# Side-chain swaps in a nanobody against a bacterial mRNA interferase

Target, mRNA interferase: MNAMTIRRWSIYRANLDPVIGSEQGKSRPVLVISEDAINDLLNIVNVIPITTRKPGRRVFPNEVLIPANNFGLASESIILCHQIRTLDKQRLSSLYGAVTDSGKQVEVLDALCFQLGIDRA

Starting nanobody: EVQLQESGGGLVQAGGSLRLSCAASGSISSEYSFGWYRQAPGKQREVVAVILSDGEEFYVDSVKGRFTISRDNAKNTVYLQMNSLKPEDTAVYYCNVVGGDGRGTEEWGKGTLVTVSS

The two are predicted to dock like this:
């Protein structure tokens, strides 16, 4: 159980199971994307799963690349913005790091808007 | 494969100090983060402090200014310096290490008991 205040842009370990089909499952790093005012108010958060990038794996407009050795992740990784989830805070455990770079944060927001068909002109 | 062993716990009077150590066996990357957690009787395990791979430190509010987390990457060891101890700090203290790839590595120690008498 995690007693720390959960902040937007932090990367935590979370248990995503159960899942079916193409849903991203298992315990893995997730990026907290919900606003901190909401994070403080509710027992749930919105998170985006992270996966390891395999060689040659294309990164699509609804995904964001994290280069190796950034934000608490040693391997090159992909933020899967098309797999956004709502989780109870009890599913979150260890803190890995945080996406502190504002440019990377904009990339995540753009990928989410792409996924949801939201125009961010 | 990483195994963690905590040490340094014991009985101490309020106002006293202890230094906990957590040695990791096996190979870990400097990109891994370490944390200290504690579990008091009848309560859920709570985070105490985390030190990220870039050296950034996080503390729960109840220990800020009193506890300091540090790491020695050459020894694969993380420390928790606990000053101005209070009876409320009585708990089993666990260390963990997290990091790696998009699957996420997480390993926990077995814990060390800290008892703070009033």
């Amino acid at each position: 159980m995690n007693a720390m205040t959960i902040r937007r842009w932090s990367i935590y370990r979370a248990n995503l199971d159960p899942v079916i089909g193409s849903e991203q499952g298992k315990s893995r790093p997730v990026l907290v994307i919900s606003e901190d005012a909401i994070n403080d108010l509710l027992n749930i958060v919105n998170v985006i799963p992270i996966t390891t990038r395999k060689p040659g794996r294309r990164v699509f407009p609804n995904e964001v690349l994290i280069p190796a050795n950034n934000f608490g992740l040693a391997s090159e990784s992909i933020i899967l913005c098309h797999q956004i989830r709502t989780l109870d805070k009890q599913r979150l455990s260890s803190l890995y790091g945080a996406v502190t770079d504002s440019g990377k944060q904009v990339e995540v927001l753009d990928a989410l808007c792409f996924q949801l068909g939201i125009d961010r002109a | 494969e990483v195994q963690l062993q905590e040490s340094g716990g014991g009985l101490v009077q309020a106002g006293g100090s202890l230094r906990l150590s957590c040695a990791a066996s096996g190979s870990i990357s400097s990109e891994y983060s370490f944390g200290w957690y504690r579990q008091a009787p009848g309560k859920q395990r709570e985070v105490v402090a985390v030190i990220l791979s870039d050296g950034e430190e996080f503390y729960v509010d109840s220990v800020k200014g009193r506890f300091t987390i540090s790491r020695d990457n050459a020894k694969n060891t993380v420390y928790l310096q606990m000053n101005s101890l209070k009876p409320e700090d009585t708990a089993v203290y666990y260390c963990n290490v997290v990091g790696g790839d998009g699957r996420g590595t997480e390993e926990w120690g077995k814990g060390t008991l800290v008892t703070v008498s009033s």

The modelled site centred on the target's Ser94–Gly97 segment. The nanobody's CDR2 lay against target Leu95, while CDR3 reached Arg13, Arg28, Thr52 and Ala74. Residues are numbered sequentially along each chain, not by an antibody scheme. All structures were predictions, and every effect on binding was computed from them rather than measured.

## 1. F58L

In the starting design, the first lead, CDR2 residue Phe58 packed against target Met4 and Leu95. Predicted affinity was essentially unchanged with leucine. The smaller side chain only grazed Leu95, suggesting that the ring's packing contributed little in this pose. Phe58 was retained.

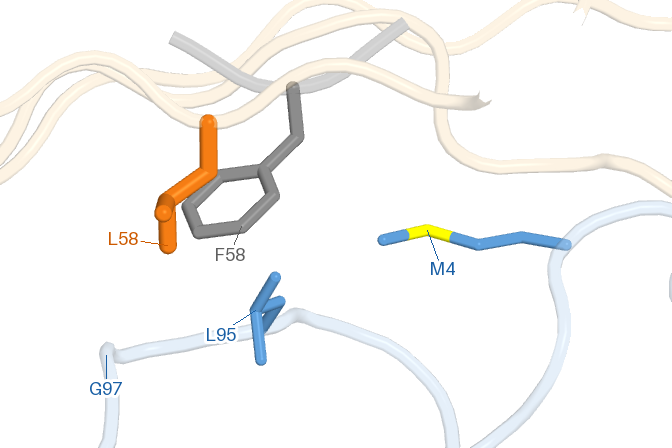
F58L near target Met4, Leu95 and Gly97, with the old side chain gray, the new one orange and target residues blue. The close-ups each come from a single predicted structure, whose polar contacts are dashed; the description keeps to bonds found in a majority of the models.

## 2. G102D

Gly102 in CDR3 hydrogen-bonded through its backbone to target Arg28 and Thr52. With aspartate, predicted affinity rose sharply, and this candidate became the current lead.

Asp102 formed a salt bridge with target Arg28 and hydrogen bonds to Thr51 and Thr52. A carboxylate probably suited this cluster of positive charge and hydroxyl groups. The pose also shifted, bringing framework Tyr37 against target Ser94 and Leu95, so the benefit may not have been purely local.

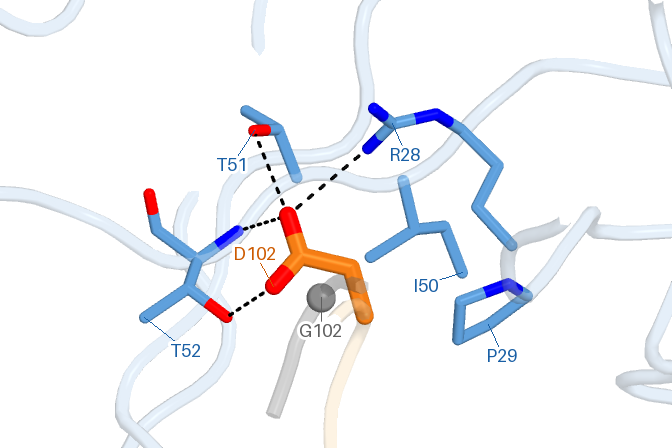
G102D among target Arg28, Thr51 and Thr52.

## 3. V98I, D101T and E106R

In CDR3, Val98 packed against target Ser94 and Tyr96, and Asp101 hydrogen-bonded to Ser75. Glu106 paired with target Arg13 and hydrogen-bonded to Ser93 and Ser94. The triple swap was far less likely to bind, by the model, and was dropped. No reliable pose emerged. Placing arginine beside target Arg13 was a plausible cause, but this candidate could not separate the three swaps.

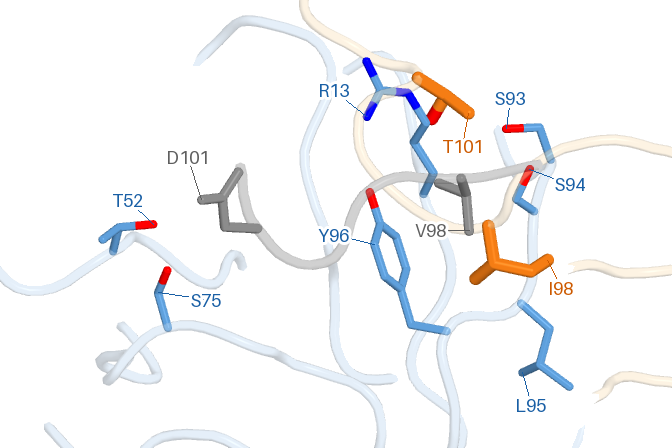
V98I and D101T, overlaid on the earlier pose near target Ser75, Ser94 and Tyr96.

## 4. L52T

Leu52 in CDR2 made only glancing contact with target Gly72 and Tyr96. Threonine was predicted to strengthen binding, giving a new lead. It too barely reached the target, but the nanobody's Ser33 gained packing and a hydrogen bond with target Tyr96. The shorter side chain may have let its neighbours settle closer.

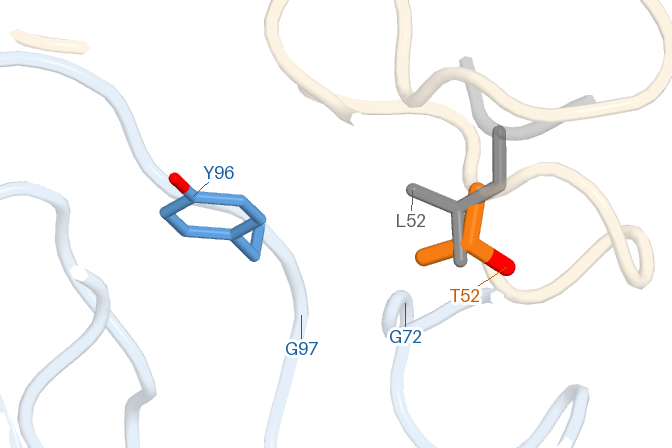
L52T beside target Gly72, Tyr96 and Gly97.

## 5. E106R

Glu106 in CDR3 held a salt bridge to target Arg13 and hydrogen bonds to Ser93 and Ser94. Reversing its charge caused a steep fall in predicted affinity, and the model could not place the nanobody with confidence. Arginine would probably repel target Arg13 and could not accept the serines' hydrogen bonds. This swap alone was thus enough to produce a loss like that of candidate 3. Glu106 stayed.

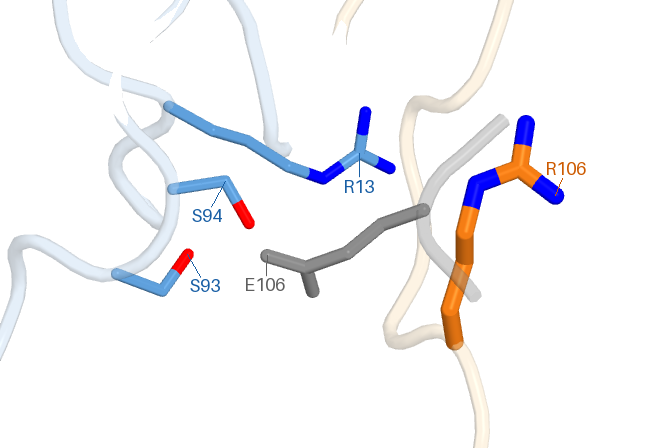
E106R, overlaid on the earlier pose near target Arg13, Ser93 and Ser94.

## 6. G99Q

Gly99 in CDR3 lay at the edge of target Tyr96. Glutamine left predicted affinity about level and was not adopted. It added no firm contact. The nanobody's Glu106 lost its salt bridge to target Arg13, suggesting that this pairing could lapse at little cost while the glutamate remained.

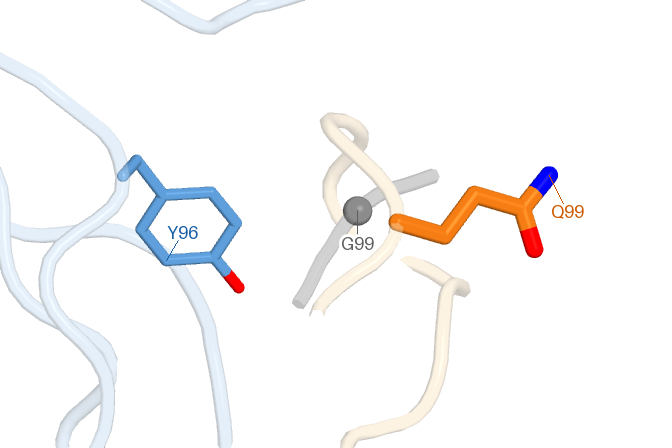
G99Q next to target Tyr96.

## 7. S33G

Ser33 in CDR1 packed against target Tyr96 and hydrogen-bonded to its backbone. Removing the side chain was expected to reduce affinity, so serine was kept. Glycine made no lasting contact, and the nanobody's Phe58 and Asp102 lost their hold on target Leu95 and Thr51, respectively. A side chain here probably helped seat the nanobody against Tyr96.

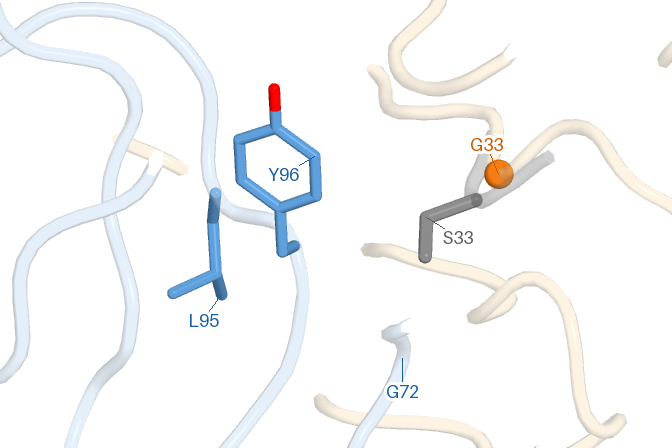
S33G near target Gly72, Leu95 and Tyr96.

## 8. G104D

The backbone of CDR3 residue Gly104 hydrogen-bonded to target Arg13. The aspartate candidate was about as likely to bind, by the model, as the current lead, which stood. Asp104 kept that bond and added a salt bridge to Arg13, while the nanobody's Asp102 lost contact with target Thr51. The gain and loss may have cancelled.

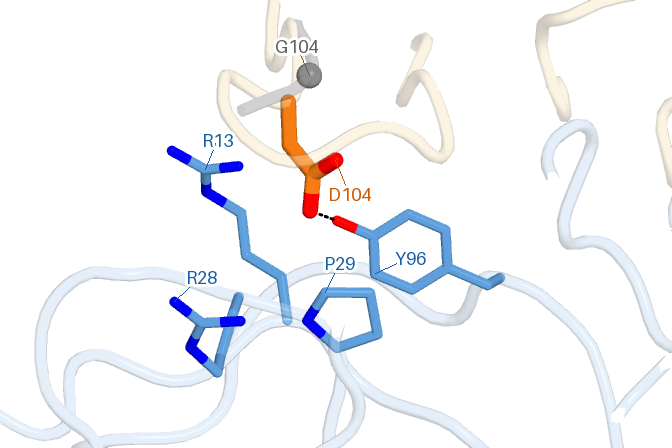
G104D near target Arg13, Arg28 and Pro29.

## 9. D54N

Asp54 in CDR2 brushed target Asn69 and Phe71. Its neutral counterpart made no appreciable difference to predicted affinity and was set aside. Asn54 hydrogen-bonded to the backbone of target Asn69, but contacts elsewhere were both gained and lost. Charge appeared to matter little at this peripheral position.

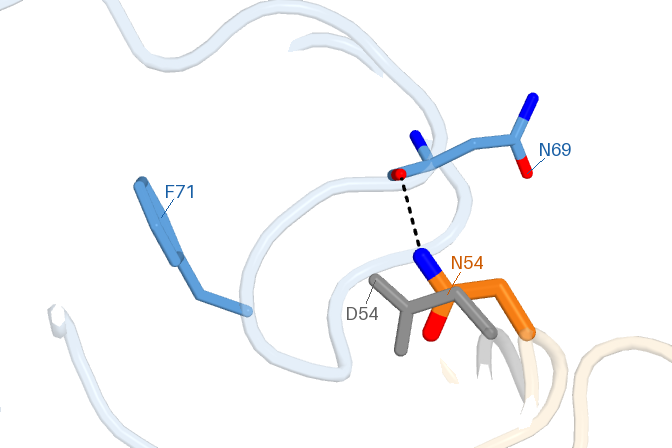
D54N beside target Asn69 and Phe71.

## 10. V50F

Val50 in CDR2 packed against target Leu95. Phenylalanine was predicted to weaken binding substantially and was rejected. The ring touched both Leu95 and Gly97, but the nanobody's Phe58 lost its packing on Leu95. Crowding was a possible explanation, although the contacts did not account for so large an effect.

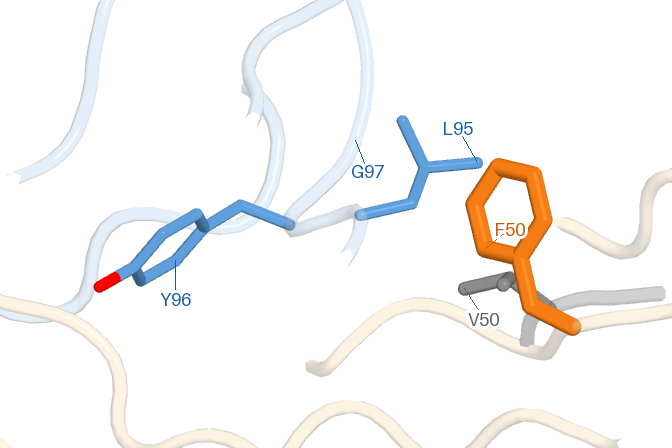
V50F against target Leu95, Tyr96 and Gly97.

## 11. G104P

Gly104, with its backbone hydrogen bond to target Arg13, was next replaced by proline. Predicted affinity decreased markedly, and glycine was retained. The bond disappeared, and the nanobody's Asp102 and Val98 lost contact with target Arg28 and Ser94, respectively. Since aspartate had been tolerated, the likely problem was proline's constrained backbone reshaping CDR3.

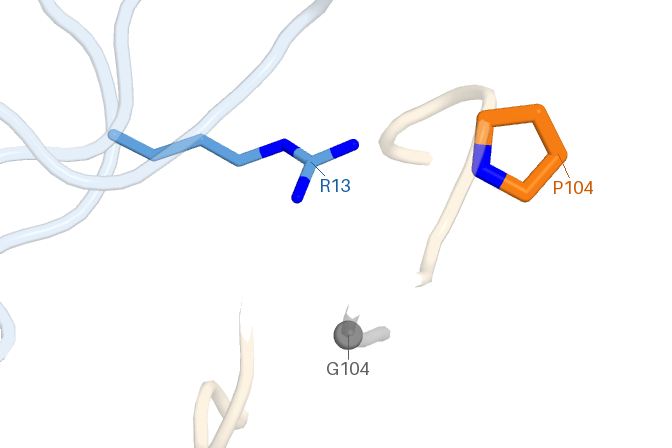
G104P near target Arg13, with the earlier nanobody overlaid on the new pose.

## 12. S33V, V98I and G99I

All three nanobody residues bordered target Tyr96: Ser33 hydrogen-bonded to its backbone, Val98 packed against it and Ser94, and Gly99 grazed it. Together, the swaps lowered predicted affinity, and the current lead stayed.

Val33 gave up the hydrogen bond but packed against target Gly72 and Tyr96. Ile98 kept valine's partners, while Ile99 found none. The nanobody's Phe58 also lost contact with target Leu95. Added bulk may have disturbed the fit, but no single swap could be blamed.

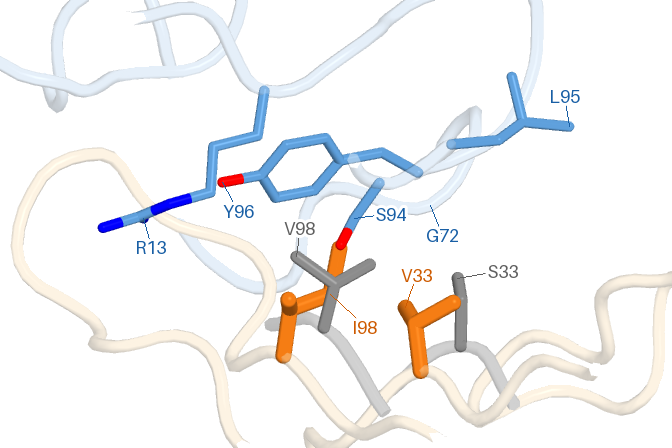
V98I and S33V near target Gly72, Ser94 and Tyr96.

## 13. G99Y

Gly99, in marginal contact with target Tyr96, was swapped for tyrosine. Predicted affinity hardly moved, and the swap was not kept. The ring packed against target Ala74, but the nanobody lost some packing on Tyr96, Ser94 and Arg28. As with glutamine, a larger side chain seemed to fit here without net benefit.

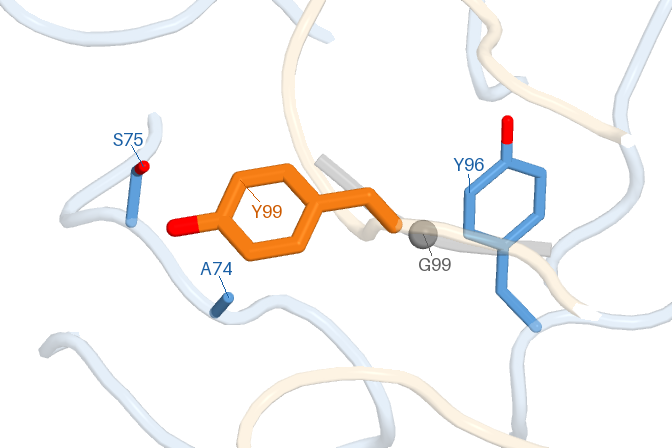
G99Y near target Ala74, Ser75 and Tyr96.

## 14. D101P

Asp101 in CDR3 hydrogen-bonded to target Ser75. Proline was expected to leave affinity much the same, so the current lead was unchanged. Pro101 scarcely touched Ser75, and the nanobody's Asp102 lost its salt bridge to target Arg28. New contacts from the nanobody's Arg103 to target Thr51 and Thr52 may have compensated.

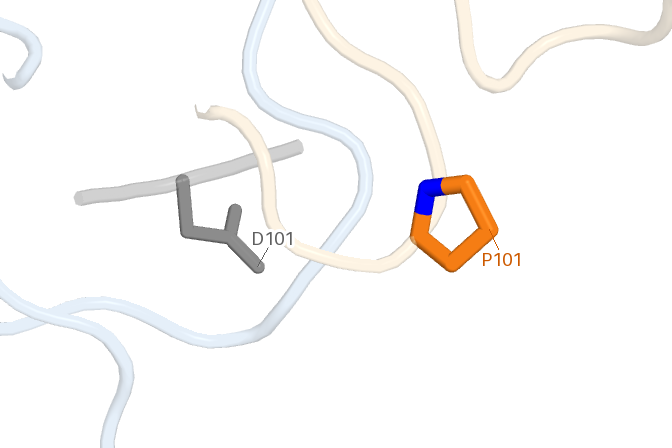
D101P, with the earlier nanobody overlaid on the new pose and no target residue close enough to draw.

## 15. S33D, G99R and D101S

The nanobody's Ser33 bonded to the backbone of target Tyr96, Gly99 skimmed the same residue, and Asp101 bonded to target Ser75. This combination was predicted to weaken binding greatly and was discarded. Without a dependable pose, the cause remained unresolved, though two new charges near Tyr96 may have been hard to accommodate.

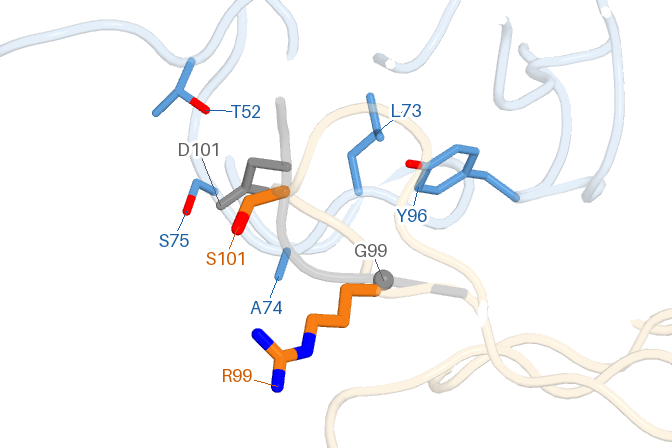
D101S and G99R, overlaid on the earlier pose near target Ala74, Ser75 and Tyr96.

## 16. V50I, N96L and T105Y

Val50 in CDR2 rested on target Leu95. In CDR3, Asn96 hydrogen-bonded to target Ser94, and Thr105 had no stable partner. Predicted affinity fell heavily, and none of the swaps was carried forward. The model found no convincing arrangement. Leucine could not reproduce asparagine's hydrogen bond, but the other swaps may also have contributed.

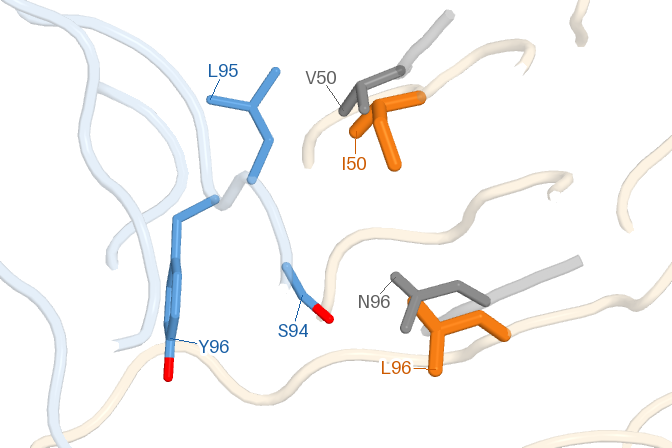
V50I and N96L near target Ser94, Leu95 and Tyr96.

## 17. S33V, F58Y and D101Y

Ser33 in CDR1 packed against and bonded to target Tyr96. Phe58 in CDR2 lay on target Leu95, Gly97 and Ala98, and Asp101 in CDR3 bonded to target Ser75. Predicted affinity increased, and this candidate became the current lead.

Tyr101 packed against target Pro29, Ile50, Thr51, Thr52 and Ser75 and hydrogen-bonded to Ser77. Tyr58 added a hydrogen bond to the backbone of target Ala98, while Val33 packed against Gly72 and Tyr96. The nanobody's Asp102 moved from target Arg28 to Lys26. Filling a partly nonpolar recess with Tyr101 was an attractive explanation, but none of these swaps was tested alone.

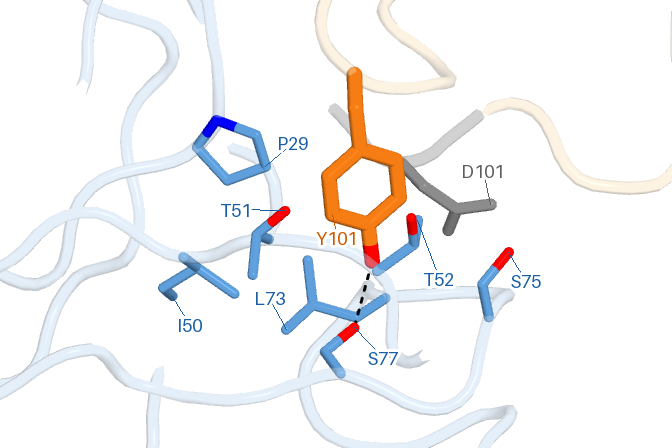
D101Y among target Pro29, Ile50, Thr51, Thr52, Ser75 and Ser77.

## 18. R103Q

Arg103 in CDR3 made no persistent contact with the target. Glutamine was expected to enhance affinity and was carried forward. Gln103 used its backbone to hydrogen-bond to target Arg13 and Ser27, and the nanobody's Asp102 regained its salt bridge to Arg28. Removing a positive charge near target Arg13, Lys26 and Arg28 probably let the loop approach more closely.

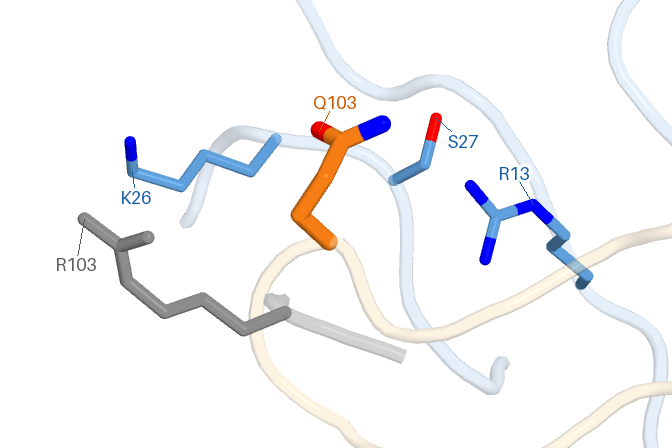
R103Q near target Arg13, Lys26 and Ser27.

## 19. N96D

Asn96 in CDR3 hydrogen-bonded to target Ser94. With aspartate, the nanobody was much less likely to bind, by the model, and the current lead stood. No trustworthy pose was obtained. Aspartate has nearly the same shape but is charged and lacks a side-chain hydrogen-bond donor. Together with the leucine in candidate 16, this suggested a need for a neutral, polar group.

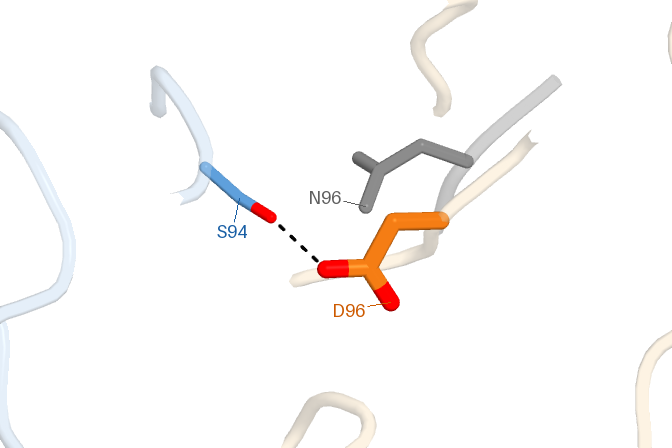
N96D beside target Ser94.

## Final design and the target's preferences

Candidate 18 was the best overall, carrying S33V, L52T, F58Y, D101Y, G102D and R103Q. Its interface was modelled with confidence, and its predicted affinity was far above that of the starting nanobody.

Final nanobody: EVQLQESGGGLVQAGGSLRLSCAASGSISSEYVFGWYRQAPGKQREVVAVITSDGEEYYVDSVKGRFTISRDNAKNTVYLQMNSLKPEDTAVYYCNVVGGYDQGTEEWGKGTLVTVSS

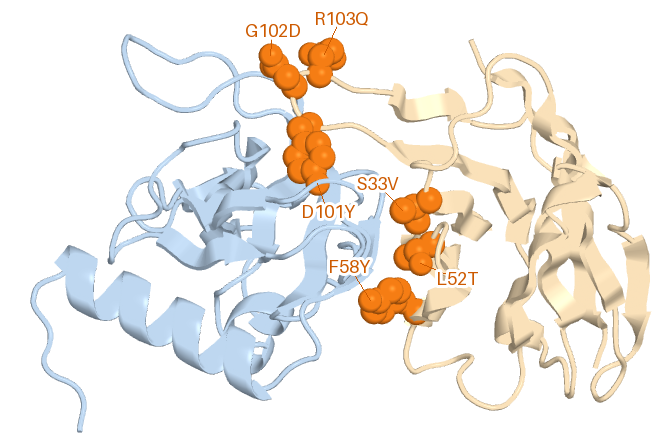
The final complex, with the target pale blue, the nanobody pale orange and side chains that differ from the start as orange spheres.

The predictions favored a CDR3 that complemented the target's basic patch of Arg13, Lys26 and Arg28: aspartate at nanobody position 102, glutamate at 106 and neutral glutamine at 103. An extra acid at 104 brought no predicted gain.

Along target Ser94–Ala98, they favored asparagine at nanobody position 96, compact valine at 50 and threonine over leucine at 52, with Tyr37 and Val98 supplying further packing. Tyr101 in the recess by target Pro29 and Ile50, Tyr58 against Ala98 and Val33 against Tyr96 were supported only as a group. Single swaps at nanobody positions 54 and 99 made little predicted difference.

The changes to avoid, by the model, were arginine at nanobody position 106, aspartate at 96, a bulky ring at 50, proline at 104 and loss of the side chain at 33.